Minibinder mutations against an Alteromonadaceae YceI-like protein

The target was a lipid/polyisoprenoid-binding YceI-like domain-containing protein from Alteromonadaceae, or possibly one domain of it. Its site combined helices, strands and loops, with charged side chains beside a hydrophobic patch. All structures and binding outcomes here were computed predictions, and none came from an assay.

Target sequence: MLKQSLVLLSSLLVAPAFADWTVDPAQSSLHFMSTKNAQVTEVHSFDKLSGSVSESGRLMIEVPLSSVNTNIPIRNTRMQEKLFNVAEFPAATFSADIPADLMNLKAGTSTTAKVDGTLSLHGVEAPVSFNVSVSKVSADTMVVSTVSPTLIGAETFGLTAGLDMLQNIAGLKSITQTSPVTFSVTFEM

Starting minibinder, 64 residues: MSLADYGMRQGDFFEIQYRLEQLWAADPGAAERVLDELIERAEADGDSRSADFVRRLQAELRAQ

In silico complex, binder last:
């Protein structure tokens, strides 16, 4: 009895390479506003931002709070120490599940969306939503920008006591307890 | 030079400190005159808190 040699024609199945989308920090920005003495509004930034979107649409963003930039170096230091407590809470993080229709945008198209996620800041997690424009610039580049500012309340994240301390140290009558936030984030794959 | 240049009108004590530290590093004599003027104006305005802050800053700068 001749043994049938089963020649398995294994076509080389190259599974499609699943690549994470990653933040390009050089083409991304994150700003927030503060208002002091009810009348003086300033725009500040966090100068460091990183993150990714997995193949499954899991967004994870990290913002080192030591990257706060008010253009006044001692004010940056006092915000890190008294407001954010970066020794204990070194970063803000945002996480969300991105729906497939945003992940699968056709190159050269854009849409608007509400992104619902969880912000972790100062040891507190809370739901936060962003209204964004999502632009698929190319097959490998996506830009996500706030269409309108998102308001972050200090009380939600236990930041009221730190703001009160900074207000006192800075010789201010008030610091507004709500901060508008805007960003433009470039993702590459 | 004006109070706005050193943050006294719509600034905060962090802005005042930062700008006067920079002026002191560049020209201590000019910084002394600005500090004296800021103290005098704060006292004329009845703003003892700002006057006390600027006095402490002046003392710290002199101690360097």
């Amino acid at each position: 009895m001749l043994k049938q040699s089963l020649v398995l024609l294994s076509s080389l199945l190259v599974a499609p390479a699943f690549a994470d989308w990653t933040v390009d920090p050089a083409q991304s920005s994150l700003h927030f506003m503060s208002t002091k003495n009810a009348q003086v509004t300033e725009v500040h930034s966090f100068d460091k931002l990183s993150g990714s979107v997995s193949e499954s649409g899991r967004l994870m963003i990290e913002v080192p709070l030591s990257s706060v930039n008010t253009n006044i170096p001692i004010r940056n230091t006092r915000m890190q120490e008294k407001l954010f407590n970066v020794a204990e809470f070194p970063a803000a993080t945002f996480s969300a599940d991105i729906p497939a229709d945003l992940m699968n945008l056709k190159a050269g198209t854009s849409t608007t969306a509400k992104v619902d996620g969880t912000l972790s800041l100062h040891g507190v997690e809370a739901p936060v939503s962003f209204n964004v424009s999502v632009s698929k610039v190319s097959a490998d580049t996506m830009v996500v920008s706030t269409v309108s500012p998102t308001l972050i309340g200090a009380e939600t994240f236990g930041l009221t006591a730190g703001l009160d301390m900074l207000q006192n140290i800075a010789g201010l009558k008030s610091i507004t307890q709500t901060s508008p936030v805007t960003f433009s984030v470039t993702f590459e794959m | 030079m004006s109070l706005a240049d050193y943050g006294m009108r719509q600034g905060d004590f962090f802005e005042i400190q930062y700008r006067l530290e920079q002026l002191w590093a560049a020209d201590p004599g000019a910084a002394e005159r600005v500090l004296d003027e800021l103290i005098e104006r704060a006292e004329a305005d009845g703003d003892s808190r700002s006057a006390d802050f600027v006095r402490r800053l002046q003392a710290e700068l002199r101690a360097q």

The target's hydrophobic patch included Ile72, Pro73, Ile74, Leu166, Ile169 and Ala170, with Lys36, Glu42, Arg75 and Arg78 nearby. The binder met this site mainly through its second helix and the loop before it. Each mutation was made in the binder, and each mutant was compared with the parent sequence, meaning the best design up to that point.

The first mutant had alanine in place of Gly11, a loop residue that only grazed the target's Lys36. Predicted binding to the target improved, and this became the parent sequence. Alanine made the same marginal contact, though in this model the binder's Glu15 also reached the target's Arg75. A methyl group restricts the backbone, so it may have steadied the loop.

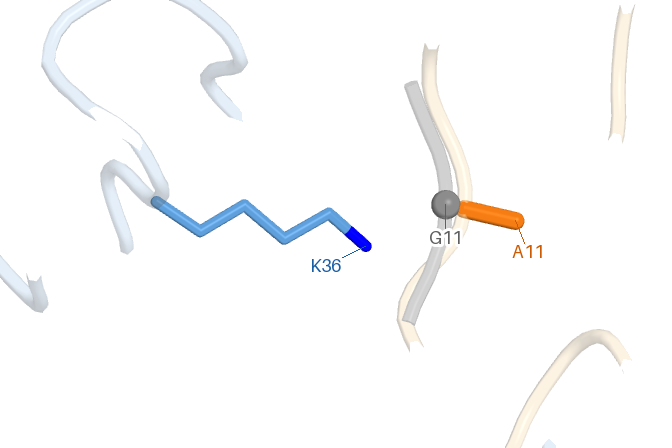
Alanine in place of Gly11 near the target's Lys36, with the old side chain gray, the new one orange and the target blue. These views use one predicted model apiece and draw its polar contacts as dashes; the description keeps to bonds found in a majority of the models.

Aspartate was put in place of Ala25, a second-helix residue with no lasting target contact. In silico, this mutant's affinity was on par with the parent sequence, which was retained. Aspartate also stayed clear of the target. The binder's Gln10 gained a backbone hydrogen bond to the target's Lys36, without evident benefit.

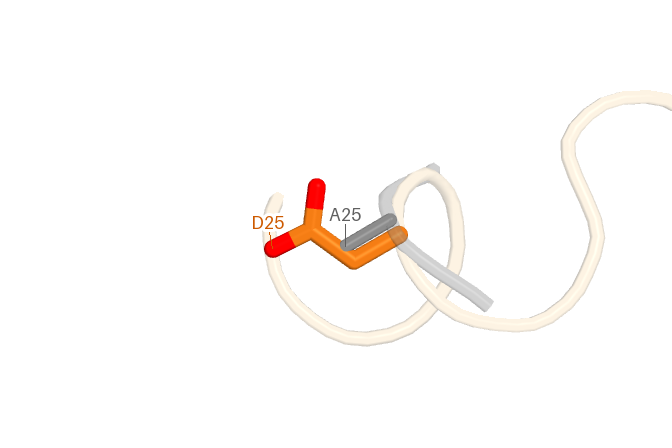
Aspartate in place of Ala25, with no target residue near enough to draw.

Serine went in place of Asp27, a loop residue that also lay away from the target. The computed verdict was greatly reduced binding. The mutant could not be placed reliably on the target, which the contacts did not explain. Aspartates often stabilize the turns between helices, so this one may have supported the binder's fold.

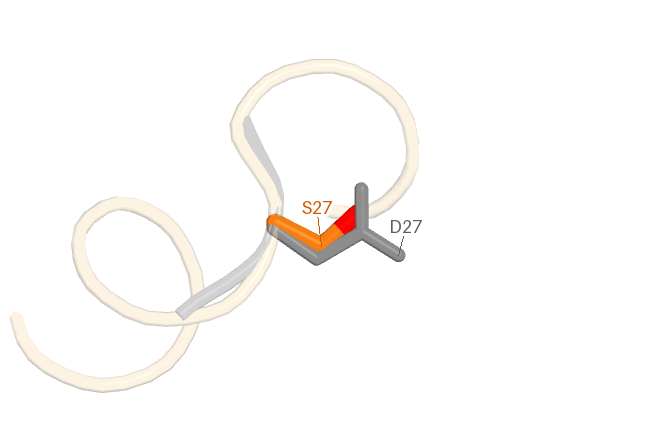
Serine in place of Asp27, overlaid on the parent's pose, with no target residue in range.

Another mutant had valine in place of Glu15 and tryptophan in place of Gln17, both in the second helix. Glu15 had formed salt bridges with the target's Lys36 and Arg75 and rested against Ile72, while Gln17 had brushed the target's Ile74. The predicted result was a large loss relative to the parent sequence. No dependable binding arrangement emerged. Valine could not replace the charge pairing, though the bulky tryptophan may also have interfered.

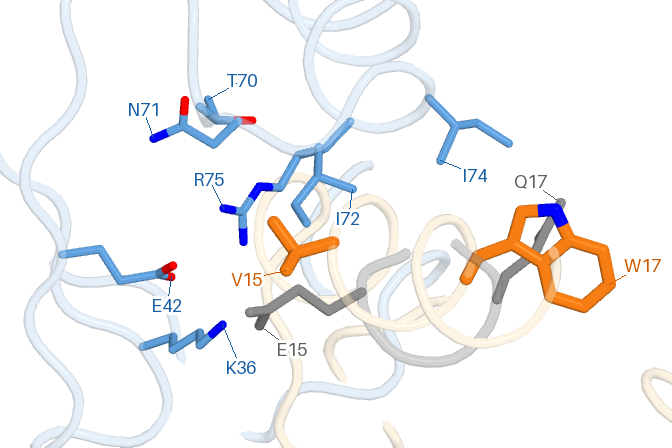
Valine in place of Glu15 and tryptophan in place of Gln17, overlaid on the parent's pose by the target's Lys36, Ile72, Ile74 and Arg75.

Tryptophan was tried in place of Arg49, which reached from the fourth helix to hydrogen-bond with the target's Asn168, including its backbone. Predicted binding was essentially unchanged, and the mutation was not kept. The ring lay against the target's Asn168 and Gly171. Either this packing made up for the hydrogen bonds or they had contributed little.

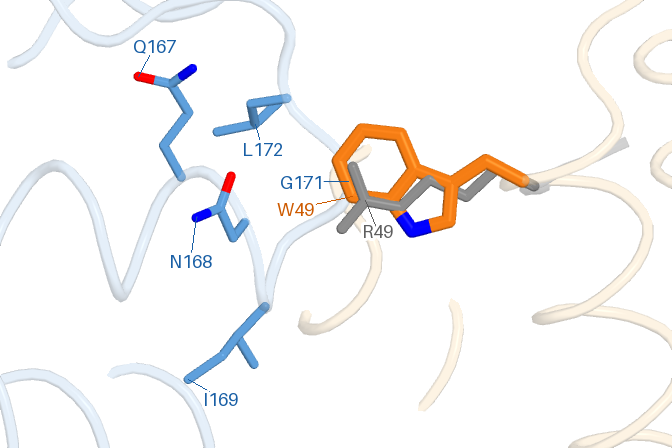
Tryptophan in place of Arg49, beside the target's Asn168 and Gly171.

Arginine in place of Asp12 was combined with glutamate in place of Arg49. From its loop, Asp12 had bridged the target's Lys36 and Arg75 and touched Ala170 and Leu172, while Arg49 had bonded to the target's Asn168. In silico, affinity declined sharply relative to the parent sequence. The complex had no well-defined geometry. Arginine facing two positive target residues was a likely cause, although the two charge reversals were not separated.

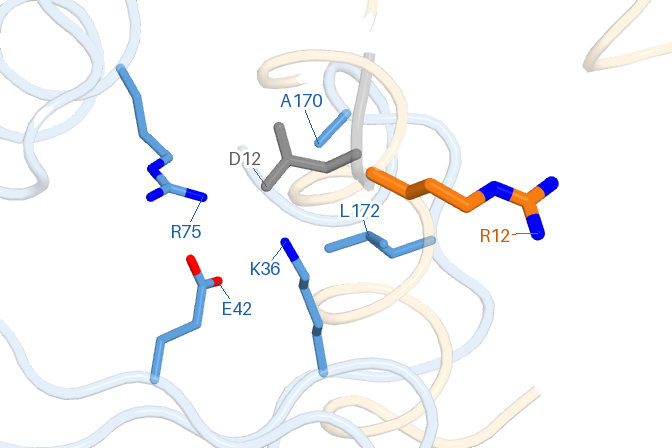
Arginine in place of Asp12, overlaid on the parent's pose among the target's Lys36, Glu42 and Arg75.

One mutant carried glutamate in place of Asp12 and tyrosine in place of Glu15, changing both acids that paired with the target's Lys36 and Arg75. The verdict from the model was much weaker binding. The binder's position was left uncertain. Glutamate preserved the charge at position 12, but its extra length, the acid lost at position 15, or both may have upset the pairing.

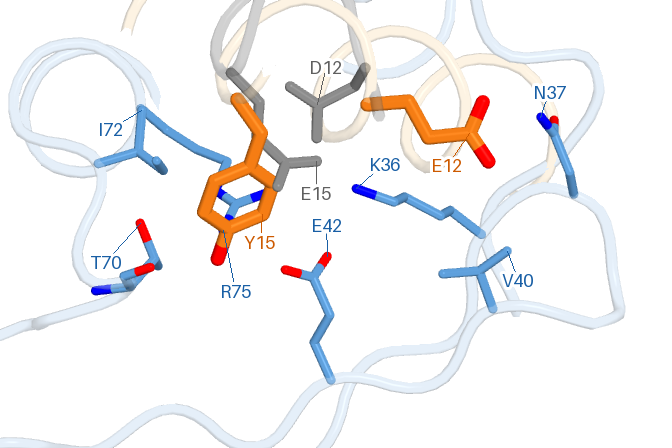
Glutamate in place of Asp12 and tyrosine in place of Glu15, overlaid on the parent's pose near the target's Lys36, Glu42 and Arg75.

Tyrosine in place of Phe14 came with tryptophan in place of Glu15. Phe14 had nestled among the target's Ile74, Arg75, Arg78, Leu166, Ile169 and Ala170, next to Glu15's salt bridges. The computed result was a heavy loss against the parent sequence. No credible placement was found. A hydroxyl might have suited that largely nonpolar pocket poorly, but removing the neighboring acid could have been enough.

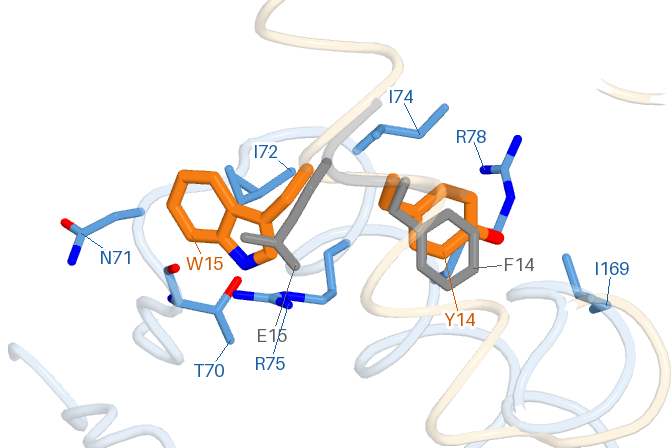
Tyrosine in place of Phe14 and tryptophan in place of Glu15, overlaid on the parent's pose by the target's Ile72, Ile74, Arg75 and Arg78.

Serine alone was put in place of Glu15, the partner of the target's Lys36, Arg75 and Ile72. Predicted binding fell steeply. The mutant had no reliable binding mode even though serine is small and polar. This isolated position 15 and suggested that it needed glutamate's charge, reach or helix-favoring character, which could also account for the earlier mutants there.

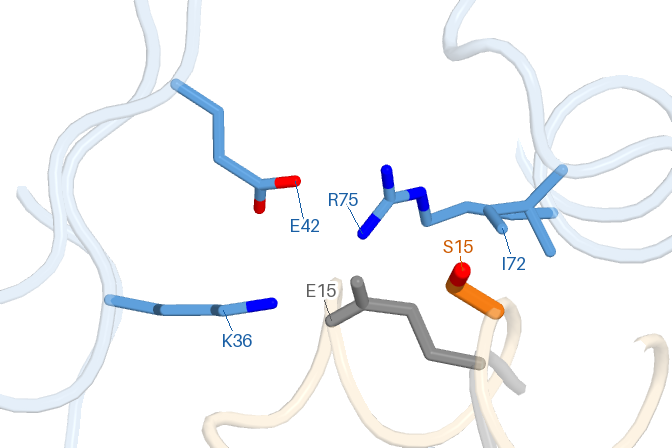
Serine in place of Glu15, overlaid on the parent's pose near the target's Lys36, Ile72 and Arg75.

Alanine in place of Asp12 and glycine in place of Glu15 removed both side chains that bridged to the target's Lys36 and Arg75. In silico, affinity dropped far below that of the parent sequence. Its docking could not be predicted with confidence. The target's positive charges presumably lacked partners, and glycine may also have loosened the helix.

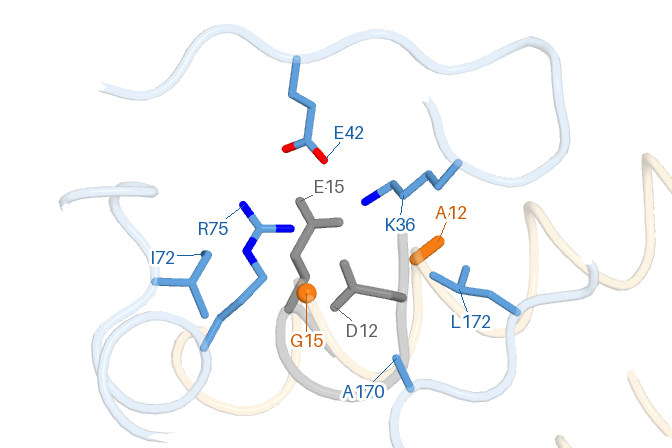
Alanine in place of Asp12 and glycine in place of Glu15, overlaid on the parent's pose by the target's Lys36, Ile72 and Arg75.

Aspartate in place of Ala25 returned, now with glutamate in place of Arg56 in the fourth helix. Neither original residue had persistently touched the target. The computed verdict was improved binding, and both mutations entered the parent sequence. The new residues made no stable contacts either, so the interface offered no explanation. Since Asp25 alone had been neutral, the gain probably involved Glu56, alone or in combination, perhaps through the binder's more negative overall charge.

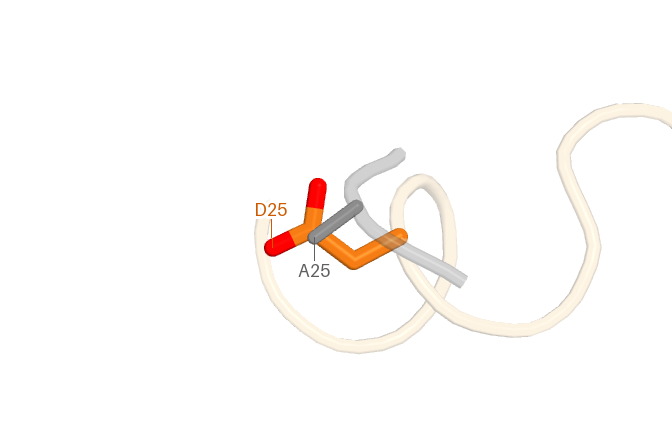
Aspartate in place of Ala25, with no target residue close enough to show.

In the first helix, leucine went in place of Gly7 and tyrosine in place of Gln10. Gly7 had stayed off the target, whereas Gln10 had leaned on the target's Val40. The predicted result was a gain over the parent sequence, and both were carried forward. Tyr10 kept the Val40 contact and added a backbone hydrogen bond to the target's Lys36, while the binder's Glu15 lost touch with the target's Arg75. Leu7 made no steady contact. The ring may have covered Val40 better, or leucine may have firmed up the helix; neither was tested alone.

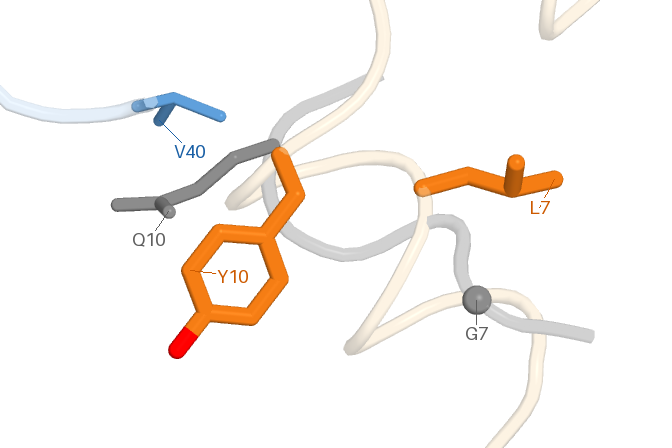
Tyrosine in place of Gln10 and leucine in place of Gly7, with the target's Val40.

Lysine in place of Arg9 was paired with alanine in place of Arg49. Arg9 had skimmed the target's Val40, and Arg49 had hydrogen-bonded to its Asn168. Modelled binding stayed about the same, so the parent sequence stood. Lysine skimmed Val40 likewise, and alanine lost contact with the target. Together with the tryptophan mutant, this suggested that the Asn168 bonds were dispensable.

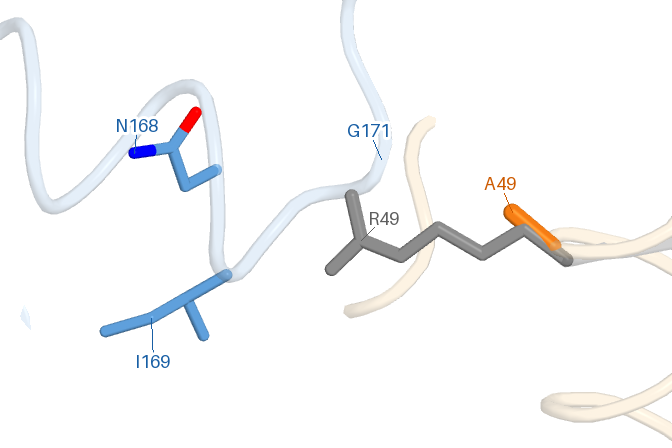
Alanine in place of Arg49, near the target's Asn168, Ile169 and Gly171.

Isoleucine was put in place of Tyr10 and histidine in place of Ala11. Tyr10 had engaged the target's Val40 and Lys36, and Ala11 had just reached Lys36. In silico, affinity declined greatly relative to the parent sequence. Isoleucine still met Val40, but both new residues made backbone hydrogen bonds to the target's Asn37. Histidine also bonded to the backbone of the target's Gly171, and the binder's Asp12 pressed against Lys36. The added bonds may have reflected a loop shifted into a poorer fit.

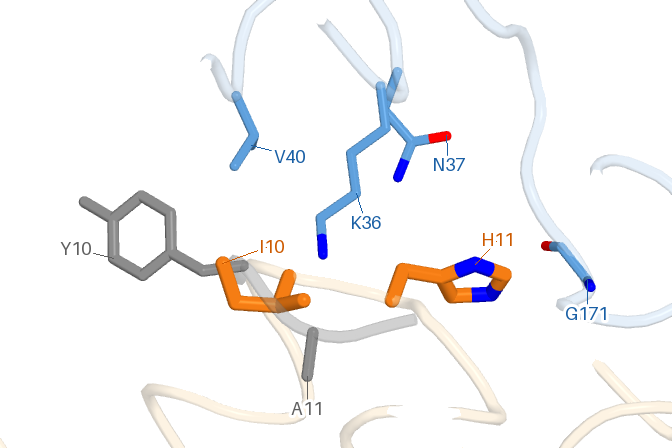
Isoleucine in place of Tyr10 and histidine in place of Ala11, with the target's Lys36, Asn37, Val40 and Gly171.

Asparagine in place of Asp12 was joined by isoleucine in place of Phe14. The old residues had supplied salt bridges to the target's Lys36 and Arg75 and the broad packing around its Ile74 and Ile169. The predicted verdict was severely reduced binding. The model settled on no trustworthy complex. Asparagine kept the shape without the charge, and isoleucine kept hydrophobicity without the ring; either loss could have been responsible.

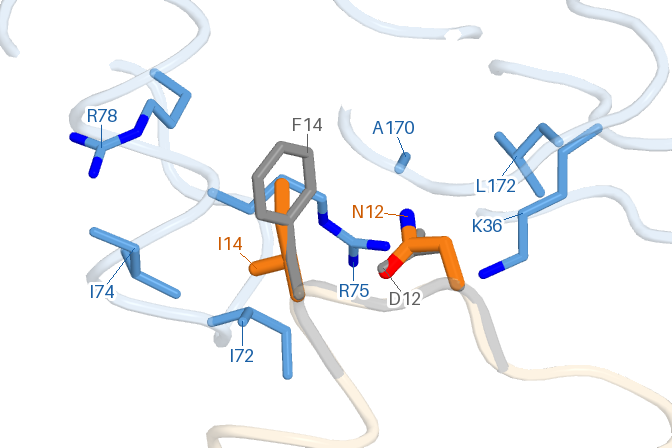
Asparagine in place of Asp12 and isoleucine in place of Phe14, overlaid on the parent's pose by the target's Lys36, Ile74, Arg75 and Ala170.

Glutamine went in place of Ala11 and leucine in place of Phe13. Ala11 had grazed the target's Lys36, while Phe13, in the second helix, had lain on the target's Ala170 and Gly171 with a backbone-to-backbone hydrogen bond to Ala170. The computed result was a major loss relative to the parent sequence. Both new residues kept those contacts, the binder's Glu15 regained the target's Arg75, and Arg49 packed against the target's Asn168. However, the binder's Tyr10 lost its hold on Lys36 and Val40, suggesting that this edge of the interface had lifted away.

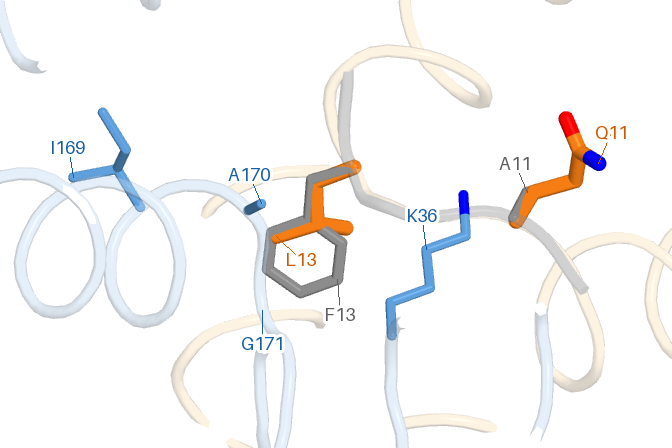
Glutamine in place of Ala11 and leucine in place of Phe13, with the target's Lys36, Ala170 and Gly171.

Glutamine in place of Arg9 came with lysine in place of Ala11, whose contacts with the target's Val40 and Lys36, respectively, had been slight. Predicted binding was much reduced. Glutamine left the target, and lysine lightly touched its Ala170 and Gly171. The binder's Asp12 packed against the target's Lys36, but Tyr10 lost its hydrogen bond there. That bond had now vanished with each larger residue at position 11, hinting at crowding, although a second mutation was always present.

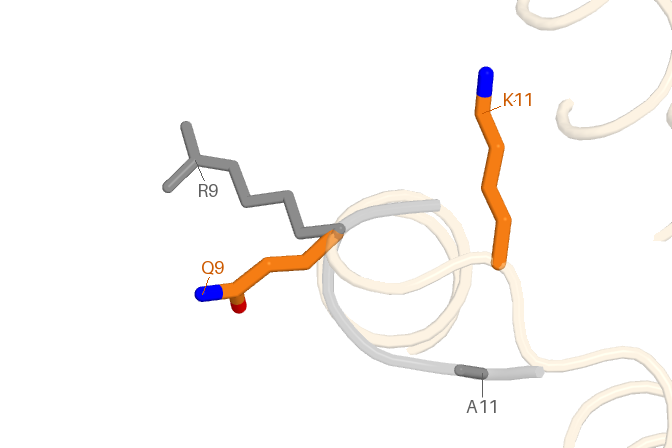
Glutamine in place of Arg9 and lysine in place of Ala11, with the parent overlaid on the mutant's pose and no target residue in range.

Phenylalanine in place of Asp12 and isoleucine in place of Arg49 replaced the partner of the target's Lys36 and Arg75 and that of its Asn168. In silico, affinity fell far short of the parent sequence. No convincing bound arrangement was obtained. Because position 49 had tolerated tryptophan and alanine, the likelier cause was an uncharged ring where the target's positive residues had met an acid.

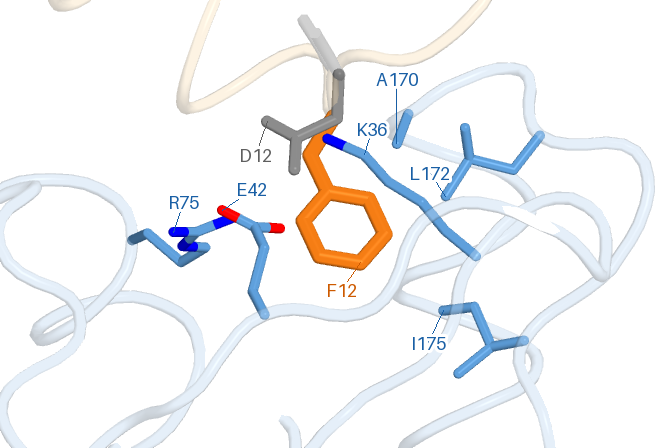
Phenylalanine in place of Asp12, by the target's Lys36, Arg75, Ala170 and Leu172.

The best design overall carried Leu7, Tyr10, Ala11, Asp25 and Glu56. It was predicted to bind far better than the starting design, with a confidently modelled interface.

Final sequence: MSLADYLMRYADFFEIQYRLEQLWDADPGAAERVLDELIERAEADGDSRSADFVRELQAELRAQ

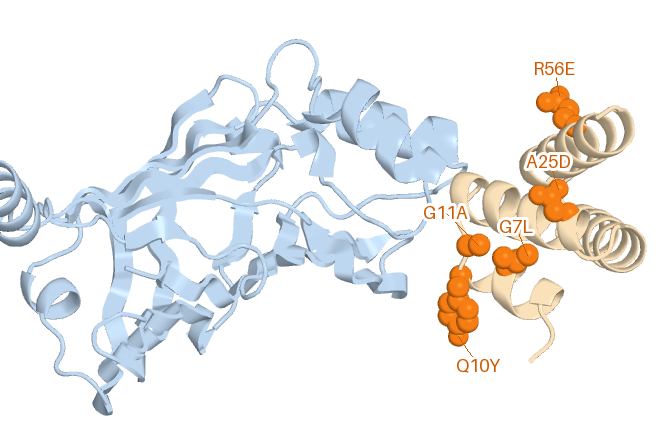
The final complex, with the target pale blue, the binder pale orange and side chains that differ from the start as orange spheres.

The predictions favored a binder with two acids facing the target's positive charges, despite the nearby target Glu42: Asp12 paired with Lys36 and Arg75, and Glu15 with Lys36. Every mutant that changed either acid did much worse, though only Glu15 was changed alone. Beside them, the favored design had aromatic side chains on the target's nonpolar surfaces, with Phe14 in the pocket around Ile74 and Ile169, Phe13 over Ala170 and Gly171, and Tyr10 on Val40. Evidence for these rings came only from double mutants, and the binder's Tyr18, on the target's Ile72 and Pro73, was never varied. Binder position 11 did best with a small alanine, while position 49 accepted both large and small side chains. The predictions argued against neutralizing the acids, adding bulk at position 11, or assuming that residues off the interface, such as the binder's Asp27, were free to change.